The target is a methyltransferase from Pseudomonadota.

Target sequence: MTDTAKGTWYDDARAENAMADGHLPVWRHLIGLMPETDLSGCRVLDFGCNQGGLLRLLHATRPFAEGVGIDIAASSIETARDQSAGLPLHFEVGDRPLADMGVFDLAISHEVIYLIEDLKGHADQMLASLRPGGVYYAVTGCHKGNPDLDAWRRIVEERTRTRIIDRSIDDYARLFLDAGFAVSARKLGYEGFIRYERDRWPTSYAHDLDYYREVKAVFRLVRPG

Starting binder: SEKEFIKENKDLVRLAAFFYHHGSGSFSILASNFKDDEDKELFKFATDLVIKNPKLVKEVLEE

Folding the sequences together gives this model.
């Protein structure tokens, strides 16, 4: 075992933990927007769960019976399992919900859907994973209304196999409607305090206030009964 | 040096800074999907710099 391998592992875990901590006030606001205030007895899915931070926060805020997090990054899933010991949370490496995971009452994806090239297939899989009347919250600021999207797309597409698909809010809504969801949406509308940190880059402090208020959108997608 | 790394890899450093700020799901997907192992290692190092020395990152990228 080399210092490089150990340092790389440590650095990855620390980076992801710091990222999760920086989001807590925004995640609390997001949870507060969900009218499903009693999730006891419910099964919850987090698609693209990373290290499980949002799923753990939701459980702490609105305790549910079982949660499943899915993410393609094996190292993130390993960390999610370590950080969720003793909680009714289970984590799997994967790119889709599977039939043997059962059905869910509520599903979430946070900043994932703009990276999915086959969004139709994703929508079909998420619909099938919900009970009738179940709800999928898809949350993203990465749509045609985001002035920074084109710059981010260029960098991602040059360096990765991932493509950021340039879709409008209308494009997302139509696609989920065509897949069979009842579709509504709102802006995140976060107007809480955002902590100022010296040398926080790449965004200006003023732009963070606008982004979380005006740009980030929340789709509420209901499987019909 | 860290300054030279940032200058030579501005796009990767900007990408790391963006996903450090914007959220959890995208970061894991991007980290898993790099086309080659060298870029993946450079991205990991860039992420570390964004977290450990944001002042230097900001200064170099804004030159």
């Amino acid at each position: 075992m080399t210092d490089t391998a150990k340092g790389t592992w440590y650095d990855d875990a620390r980076a992801e933990n710091a990222m999760a901590d920086g989001h807590l006030p925004v995640w609390r606001h997001l949870i507060g927007l969900m009218p499903e205030t009693d999730l006891s007895g419910c099964r919850v899915l987090d698609f693209g769960c990373n290290q499980g931070g949002l799923l753990r926060l939701l459980h702490a805020t609105r305790p549910f019976a079982e949660g499943v997090g899915i993410d393609i990054a094996a190292s993130s899933i390993e960390t999610a399992r370590d950080q969720s010991a003793g909680l009714p949370l289970h984590f799997e490496v994967g790119d889709r919900p599977l039939a043997d995971m059962g059905v869910f009452d509520l599903a979430i994806s946070h900043e994932v859907i703009y990276l999915i090239e086959d969004l139709k297939g994703h929508a079909d899989q998420m619909l099938a994973s919900l009970r009738p009347g179940g709800v999928y919250y898809a949350v993203t600021g990465c749509h045609k209304g985001n002035p920074d999207l084109d710059a981010w797309r260029r960098i991602v597409e040059e360096r990765t196999r991932t493509r950021i698909i340039d879709r409008s809010i209308d494009d997302y809504a139509r696609l989920f409607l065509d897949a069979g969801f009842a579709v509504s949406a709102r802006k995140l509308g976060y107007e809480g305090f955002i902590r100022y940190e010296r040398d926080r880059w790449p965004t200006s402090y003023a732009h963070d206030l606008d982004y979380y208020r005006e740009v980030k959108a929340v789709f509420r997608l209901v499987r019909p009964g | 040096s860290e300054k030279e790394f940032i200058k030579e890899n501005k796009d990767l450093v900007r990408l790391a800074a963006f996903f450090y700020h914007h959220g959890s799901g995208s970061f894991s997907i991007l980290a898993s999907n790099f086309k080659d192992d060298e870029d993946k290692e450079l991205f990991k190092f860039a992420t570390d710099l964004v977290i450990k020395n944001p002042k230097l990152v900001k200064e170099v990228l804004e030159e």

Nothing here has been measured in a lab, and every structure and effect on binding is a computed prediction.

The first variant changes the binder's serine 24 to leucine and lysine 35 to arginine, which seems not to matter for predicted binding. Leu24 trades a backbone hydrogen bond to target Asn50 for contact with Glu111. Arg35 holds the same stretch of target backbone as the lysine, around Glu157 to Thr160, with a reshuffled set of hydrogen bonds. The starting design remains the parent.

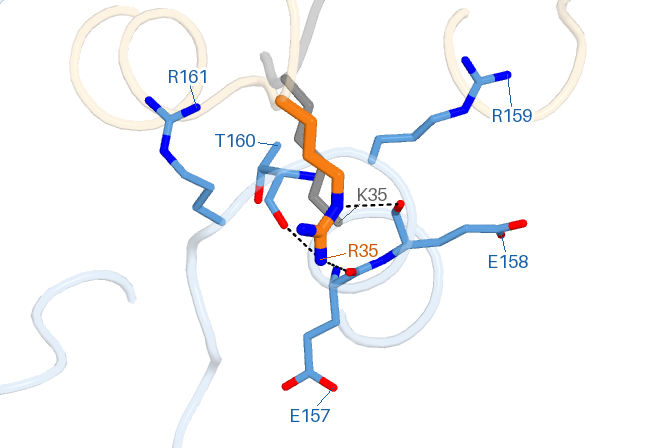
Lysine 35 to arginine beside target residues Glu157 to Arg161, with the old side chain gray, the new one orange and the target blue. Each close-up shows one of several predicted models, with close polar atoms joined by dashes; the text goes by what most predictions agree on, which may be fewer bonds.

Mutating arginine 14 to leucine, in the binder's second helix, likely favors complex formation. The arginine lies against target Trp201, whereas leucine reaches Ile155 and Pro202 as well. A compact, uncharged side chain presumably suits this nonpolar patch better. Binder Asp11 also gains a salt bridge to target Arg159, and this variant becomes the parent.

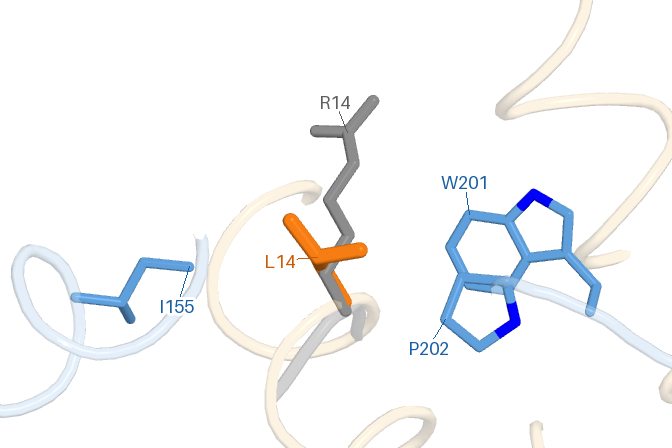
Arginine 14 to leucine, with target Ile155, Trp201 and Pro202.

Together, leucine 12 to isoleucine, leucine 15 to alanine, tyrosine 20 to isoleucine and threonine 47 to arginine are predicted to weaken binding. Both isoleucines keep their predecessors' partners, and Arg47 adds salt bridges to target Asp12 and Glu16. But where Leu15 fits against target Trp152, Ile155 and Val156, alanine only grazes the last two. That lost packing is a plausible cost, though it is not tested alone. The parent stays.

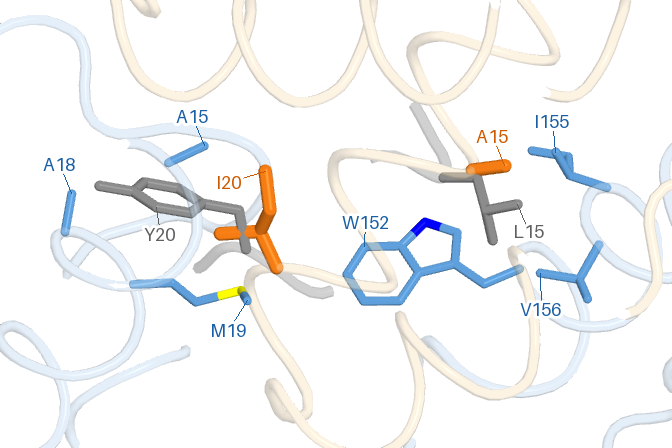
Tyrosine 20 to isoleucine and leucine 15 to alanine, with target Ala18, Met19, Trp152, Ile155 and Val156.

Leucine 14 to histidine with leucine 30 to methionine seems to hurt predicted binding badly. In the parent, Leu14 covers the patch at target Trp201, and Leu30, in the third helix, rests on target Val156. The variant cannot be placed reliably on the target, so there are no new contacts to interpret. A polar ring may be unwelcome at 14, but either mutation could be responsible, and both are dropped.

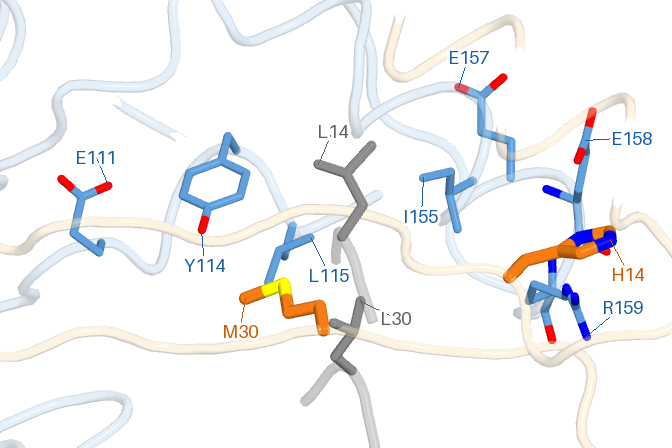
Leucine 30 to methionine and leucine 14 to histidine, laid onto the parent's pose near target Tyr114, Leu115, Ile155 and Arg159.

Combining phenylalanine 18 to arginine, asparagine 33 to glutamate, aspartate 37 to glycine and glutamate 41 to glutamine likely disfavors complex formation. Arg18 pairs with target Asp148 but loses Ala151, and it brings a charge next to Trp152 and Pro202, where an aromatic ring may sit more comfortably. Glu33 gives up the asparagine's hydrogen bond to target Thr162. Positions 37 and 41 make little contact before or after. The parent is kept.

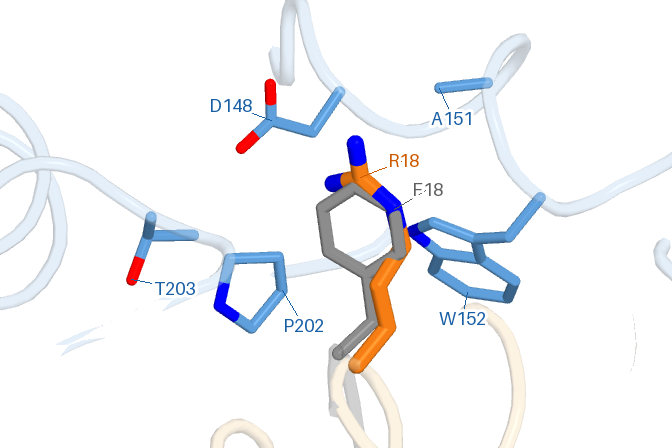
Phenylalanine 18 to arginine, with target Asp148, Ala151, Trp152 and Pro202.

Histidine 21 to arginine is predicted to strengthen binding greatly. The histidine hydrogen-bonds to the backbone of target Trp201 and, through its own backbone, to Tyr212. Arginine instead lies along target Arg200 and forms a salt bridge with Glu197. Reaching an acidic partner may be what pays, despite the like charge alongside. This is the new parent.

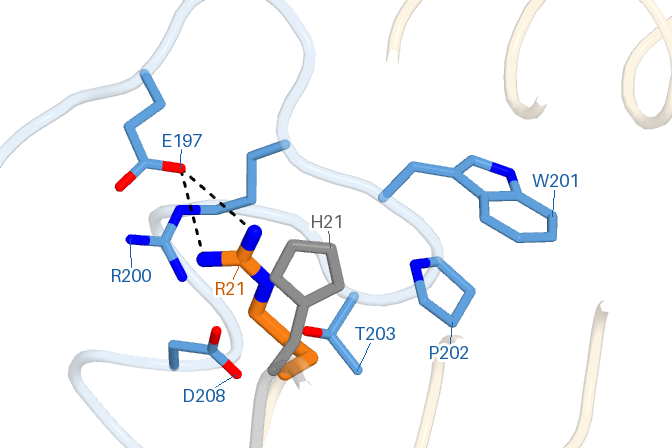
Histidine 21 to arginine, with target Glu197, Arg200, Trp201 and Asp208.

The set of tyrosine 20 to valine, histidine 22 to phenylalanine, serine 24 to proline and lysine 52 to phenylalanine seems to help predicted binding. Val20 stays on target Met19. Phe22 leaves the histidine's site by target Asp208 and Tyr211 for Glu111, Cys142 and Trp152. Pro24 nestles among target Met19, Ala20, Trp27 and Asn50, where serine makes only glancing contact, and Phe52 newly engages target Arg14 and Ala15. The added nonpolar packing probably explains the shared gain. Meanwhile, binder Arg21 switches its salt bridge to target Asp148. All four mutations are carried forward.

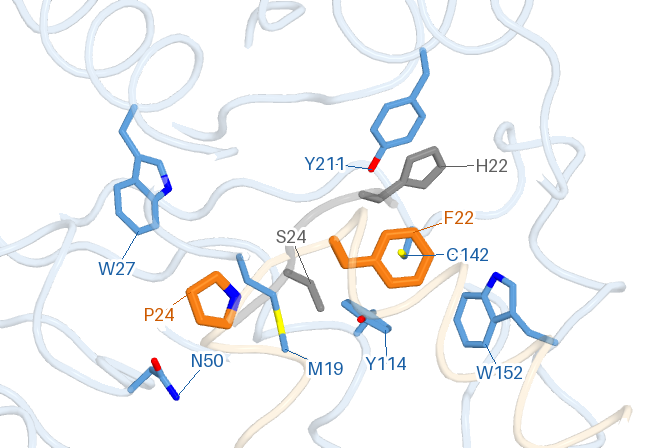
Histidine 22 to phenylalanine and serine 24 to proline, with target Met19, Trp27, Asn50, Cys142, Trp152 and Tyr211.

Phenylalanine 19 to isoleucine with proline 24 to leucine likely works against complex formation. Phe19 spans target Tyr114, Leu115, Trp152 and Val156, while isoleucine finds no lasting partner. Leu24 abandons the proline's niche for target Cys142 and Trp152. Either loss of fit could account for the result, and the parent stands.

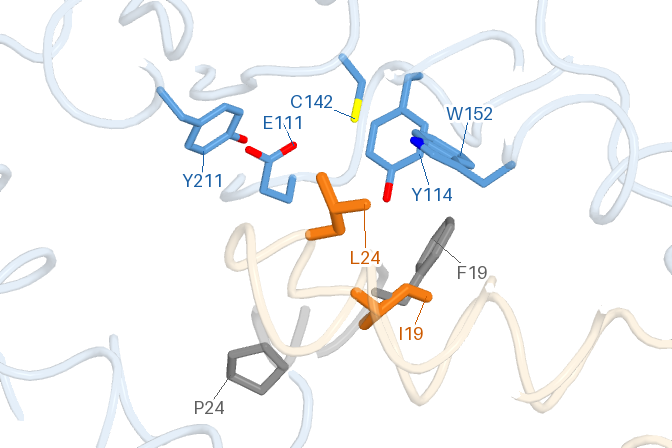
Proline 24 to leucine and phenylalanine 19 to isoleucine, with the parent laid onto the new pose near target Tyr114, Cys142 and Trp152.

Phenylalanine 27 to tyrosine with alanine 31 to lysine is expected to strengthen binding. The ring at 27 still lies against target Glu16 and Met19, and now hydrogen-bonds to Asp12. Lys31 reaches across a gap that alanine leaves, forming salt bridges with target Asp12 and Glu16 and a hydrogen bond to Ser76. A hydroxyl and a positive charge both seem well matched to this acidic patch, and the pair enters the parent.

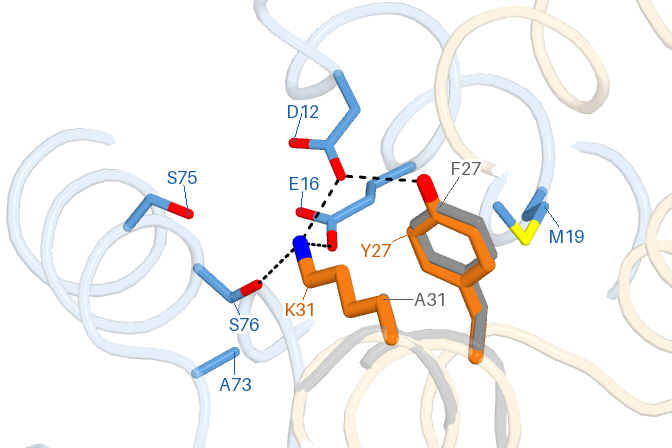
Phenylalanine 27 to tyrosine and alanine 31 to lysine, with target Asp12, Glu16, Met19 and Ser76.

Changing glutamate 4 to leucine, phenylalanine 18 to tyrosine, glycine 23 to serine and tyrosine 27 to aspartate seems very harmful to predicted binding. Position 4 stays clear of the target. Tyr18 loses target Ala151 and Thr203, while Ser23 gains a hydrogen bond to target Tyr114. Asp27 forfeits all the tyrosine's contacts, and its charge is probably ill suited to target Asp12 and Glu16. The blame cannot be apportioned, and none is kept.

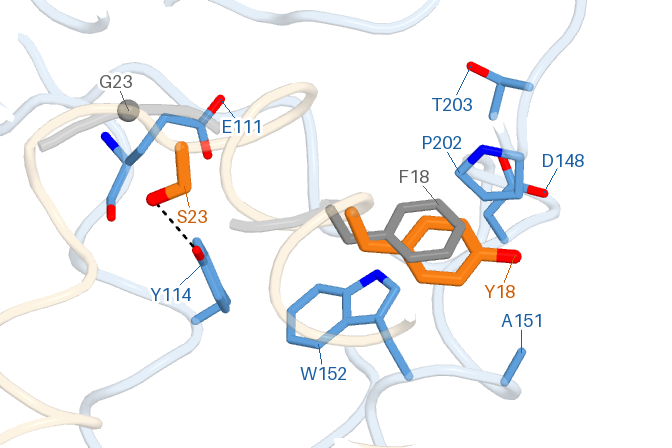
Phenylalanine 18 to tyrosine and glycine 23 to serine, with target Tyr114, Ala151, Trp152 and Thr203.

Leucine 15 to tyrosine with glutamate 38 to arginine likely disfavors complex formation strongly. Tyr15 adds target Trp152 and Val156 to the leucine's contact with Ile155, but binder Phe19 comes away from target Tyr114 and Leu115. The larger ring may be crowding its neighbor. Position 38 only loses a faint contact with target Lys6. The parent is unchanged.

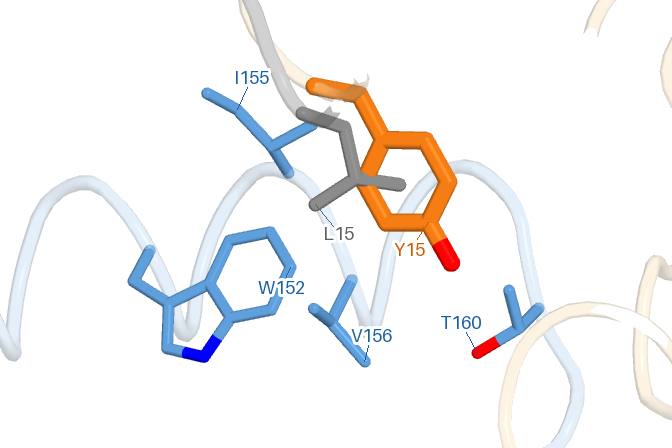
Leucine 15 to tyrosine, with target Trp152, Ile155 and Val156.

A variant with leucine 14 to phenylalanine, arginine 21 to serine, serine 32 to tyrosine and glutamate 62 to aspartate is predicted to bind more weakly. Phe14 touches more of the target, adding Ala151 and Ile155, while Tyr32 and Asp62 stay on target Ile72 and Trp201, respectively. Ser21 cannot make the arginine's salt bridge, which in this parent goes to target Asp208. Binder Ser26 also loses its hydrogen bonds to target Glu111. These polar losses may outweigh the extra packing, and the parent stays.

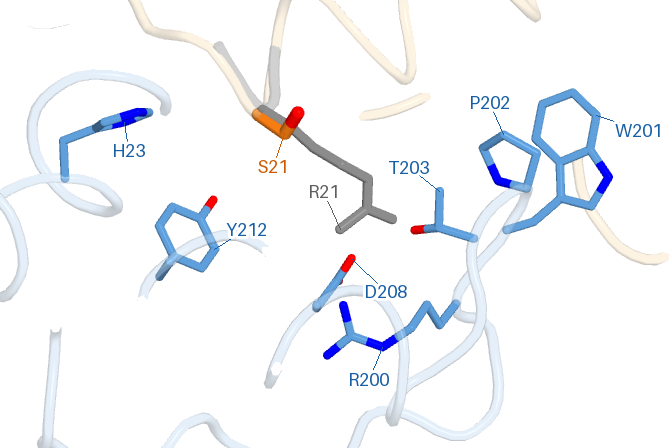
Arginine 21 to serine, with target His23, Asp208 and Tyr212.

On its own, phenylalanine 19 to histidine seems to hurt predicted binding severely. Histidine keeps target Trp152 but lets go of Tyr114, Leu115 and Val156. As isoleucine also fails to hold these partners, the pocket appears to need a ring that is both large and nonpolar. Phe19 is retained.

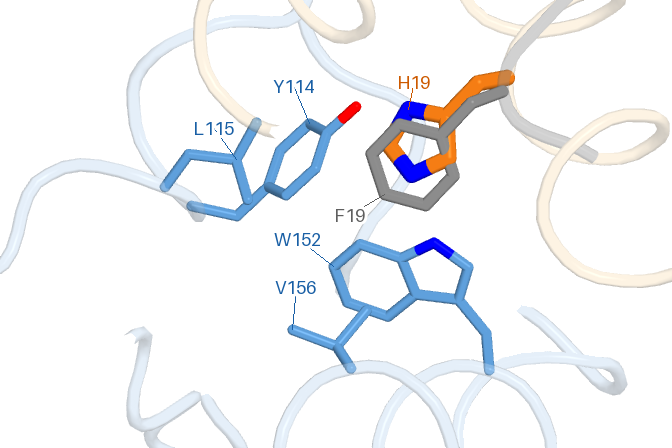
Phenylalanine 19 to histidine, with target Tyr114, Leu115, Trp152 and Val156.

Serine 32 to alanine likely leaves complex formation about the same. Either side chain rests against target Ile72, so the hydroxyl seems dispensable. A backbone hydrogen bond to target Arg161 appears while a few nearby ones are lost, and the parent keeps its serine.

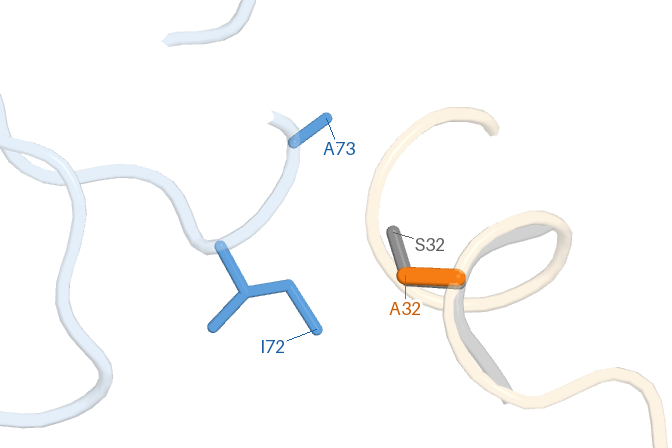
Serine 32 to alanine, with target Ile72 and Ala73.

Glycine 23 to alanine, in the turn between the second and third helices, is expected to weaken binding. Glycine only brushes target Met19 and His23. Alanine meets target Glu111, but binder Phe22 loses that residue and binder Phe19 loses target Leu115. The turn may have little room for a side chain, which would also fit the earlier variant containing Ser23. Glycine stays.

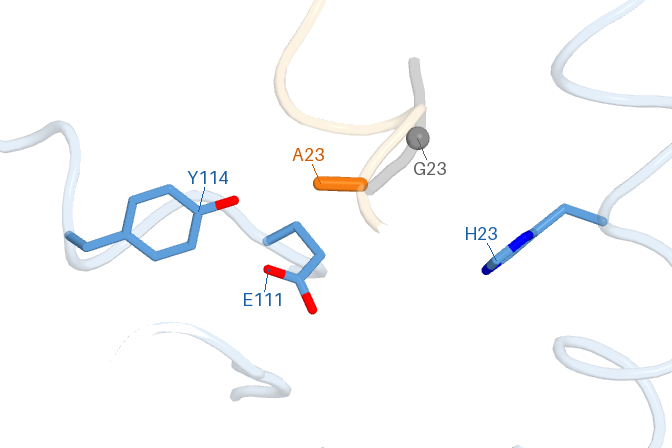
Glycine 23 to alanine, with target His23, Glu111 and Tyr114.

Taking leucine 14 to arginine, phenylalanine 22 to histidine, proline 24 to serine and tyrosine 27 to phenylalanine seems to cost a great deal of predicted binding. All four restore starting residues. Arg14 loses target Pro202, His22 retreats to target Tyr211, Ser24 swaps the proline's broad packing for a hydrogen bond to target His110, and Phe27 keeps only target Met19. This agrees with the earlier gains without separating them, and the parent is kept.

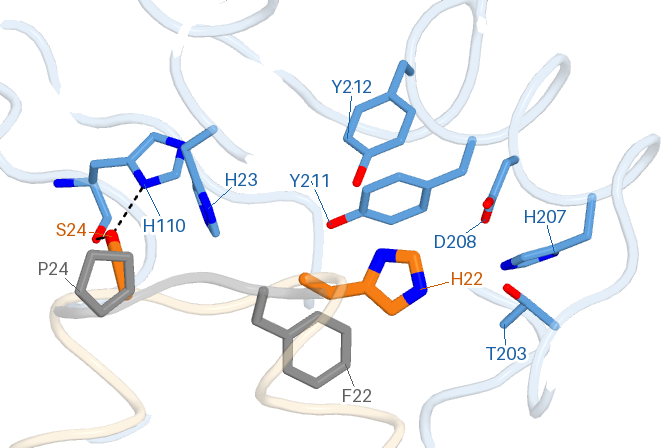
Phenylalanine 22 to histidine and proline 24 to serine, with target His23, His110, Asp208 and Tyr211.

Leucine 61 to glutamine, in the last helix, likely has little effect on complex formation. Both side chains lie against target Trp201, so this contact apparently tolerates a polar group. The parent is unchanged.

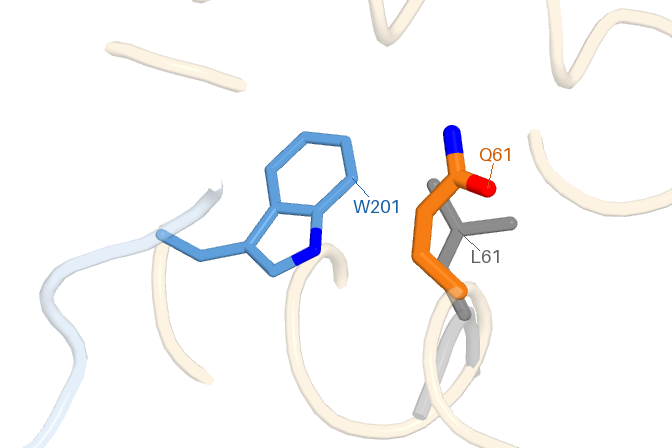
Leucine 61 to glutamine, with target Trp201.

Lysine 44 to isoleucine, in the fourth helix, is predicted to leave binding essentially unchanged. Lysine hydrogen-bonds to the backbone of target Tyr10 and touches Asp12, while isoleucine simply leans against both. The exchange appears to be even, and the parent stays.

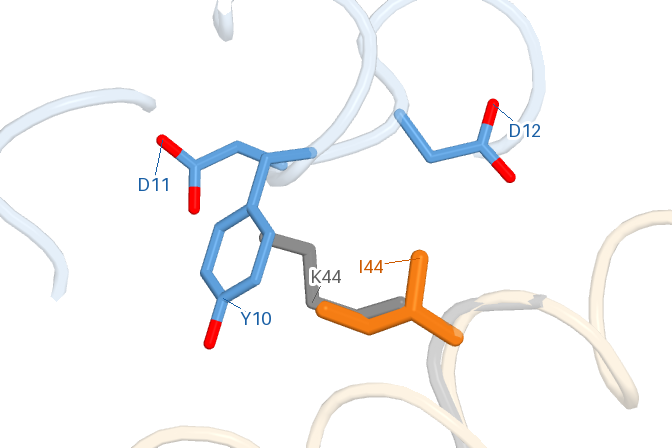
Lysine 44 to isoleucine, with target Tyr10 and Asp12.

The best design overall is therefore the one that introduced Tyr27 and Lys31, and it also carries Leu14, Val20, Arg21, Phe22, Pro24 and Phe52. Its interface is modelled with confidence, and it is predicted to bind far better than the starting design.

Final binder: SEKEFIKENKDLVLLAAFFVRFGPGSYSILKSNFKDDEDKELFKFATDLVIFNPKLVKEVLEE

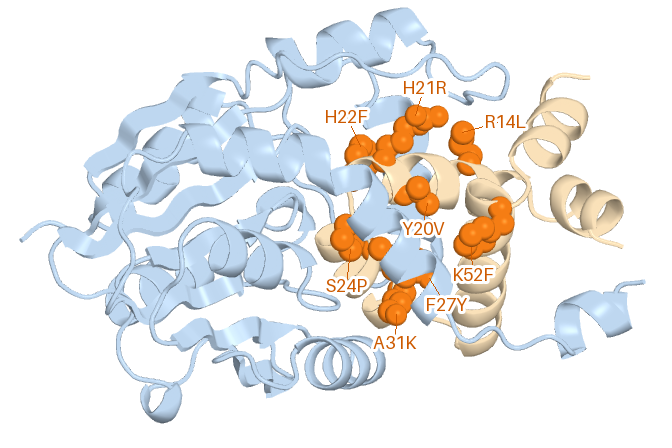
The final complex, with the target pale blue, the binder pale orange and the side chains that differ from the start as orange spheres.

For this target, the predictions favor a nonpolar face on the binder's second helix. Single mutations support leucine at 14, against target Trp201 and Pro202, and phenylalanine at 19, among target Tyr114, Leu115, Trp152 and Val156. They also support arginine at 21, which finds an acidic partner though not always the same one, and glycine at the turn at 23.

Evidence from combined mutations favors a mid-sized aliphatic residue at 15, phenylalanines at 18 and 22 around target Trp152, and proline at 24 by target Met19 and Trp27. The acidic patch at target Asp12 and Glu16 appears best met by tyrosine at 27 and lysine at 31. Binder positions 32, 44 and 61 tolerate the single substitutions tried. The predictions argue against polar residues at 14 and 19, a side chain at 23, an acid at 27, and added bulk that makes new contacts while dislodging Phe19.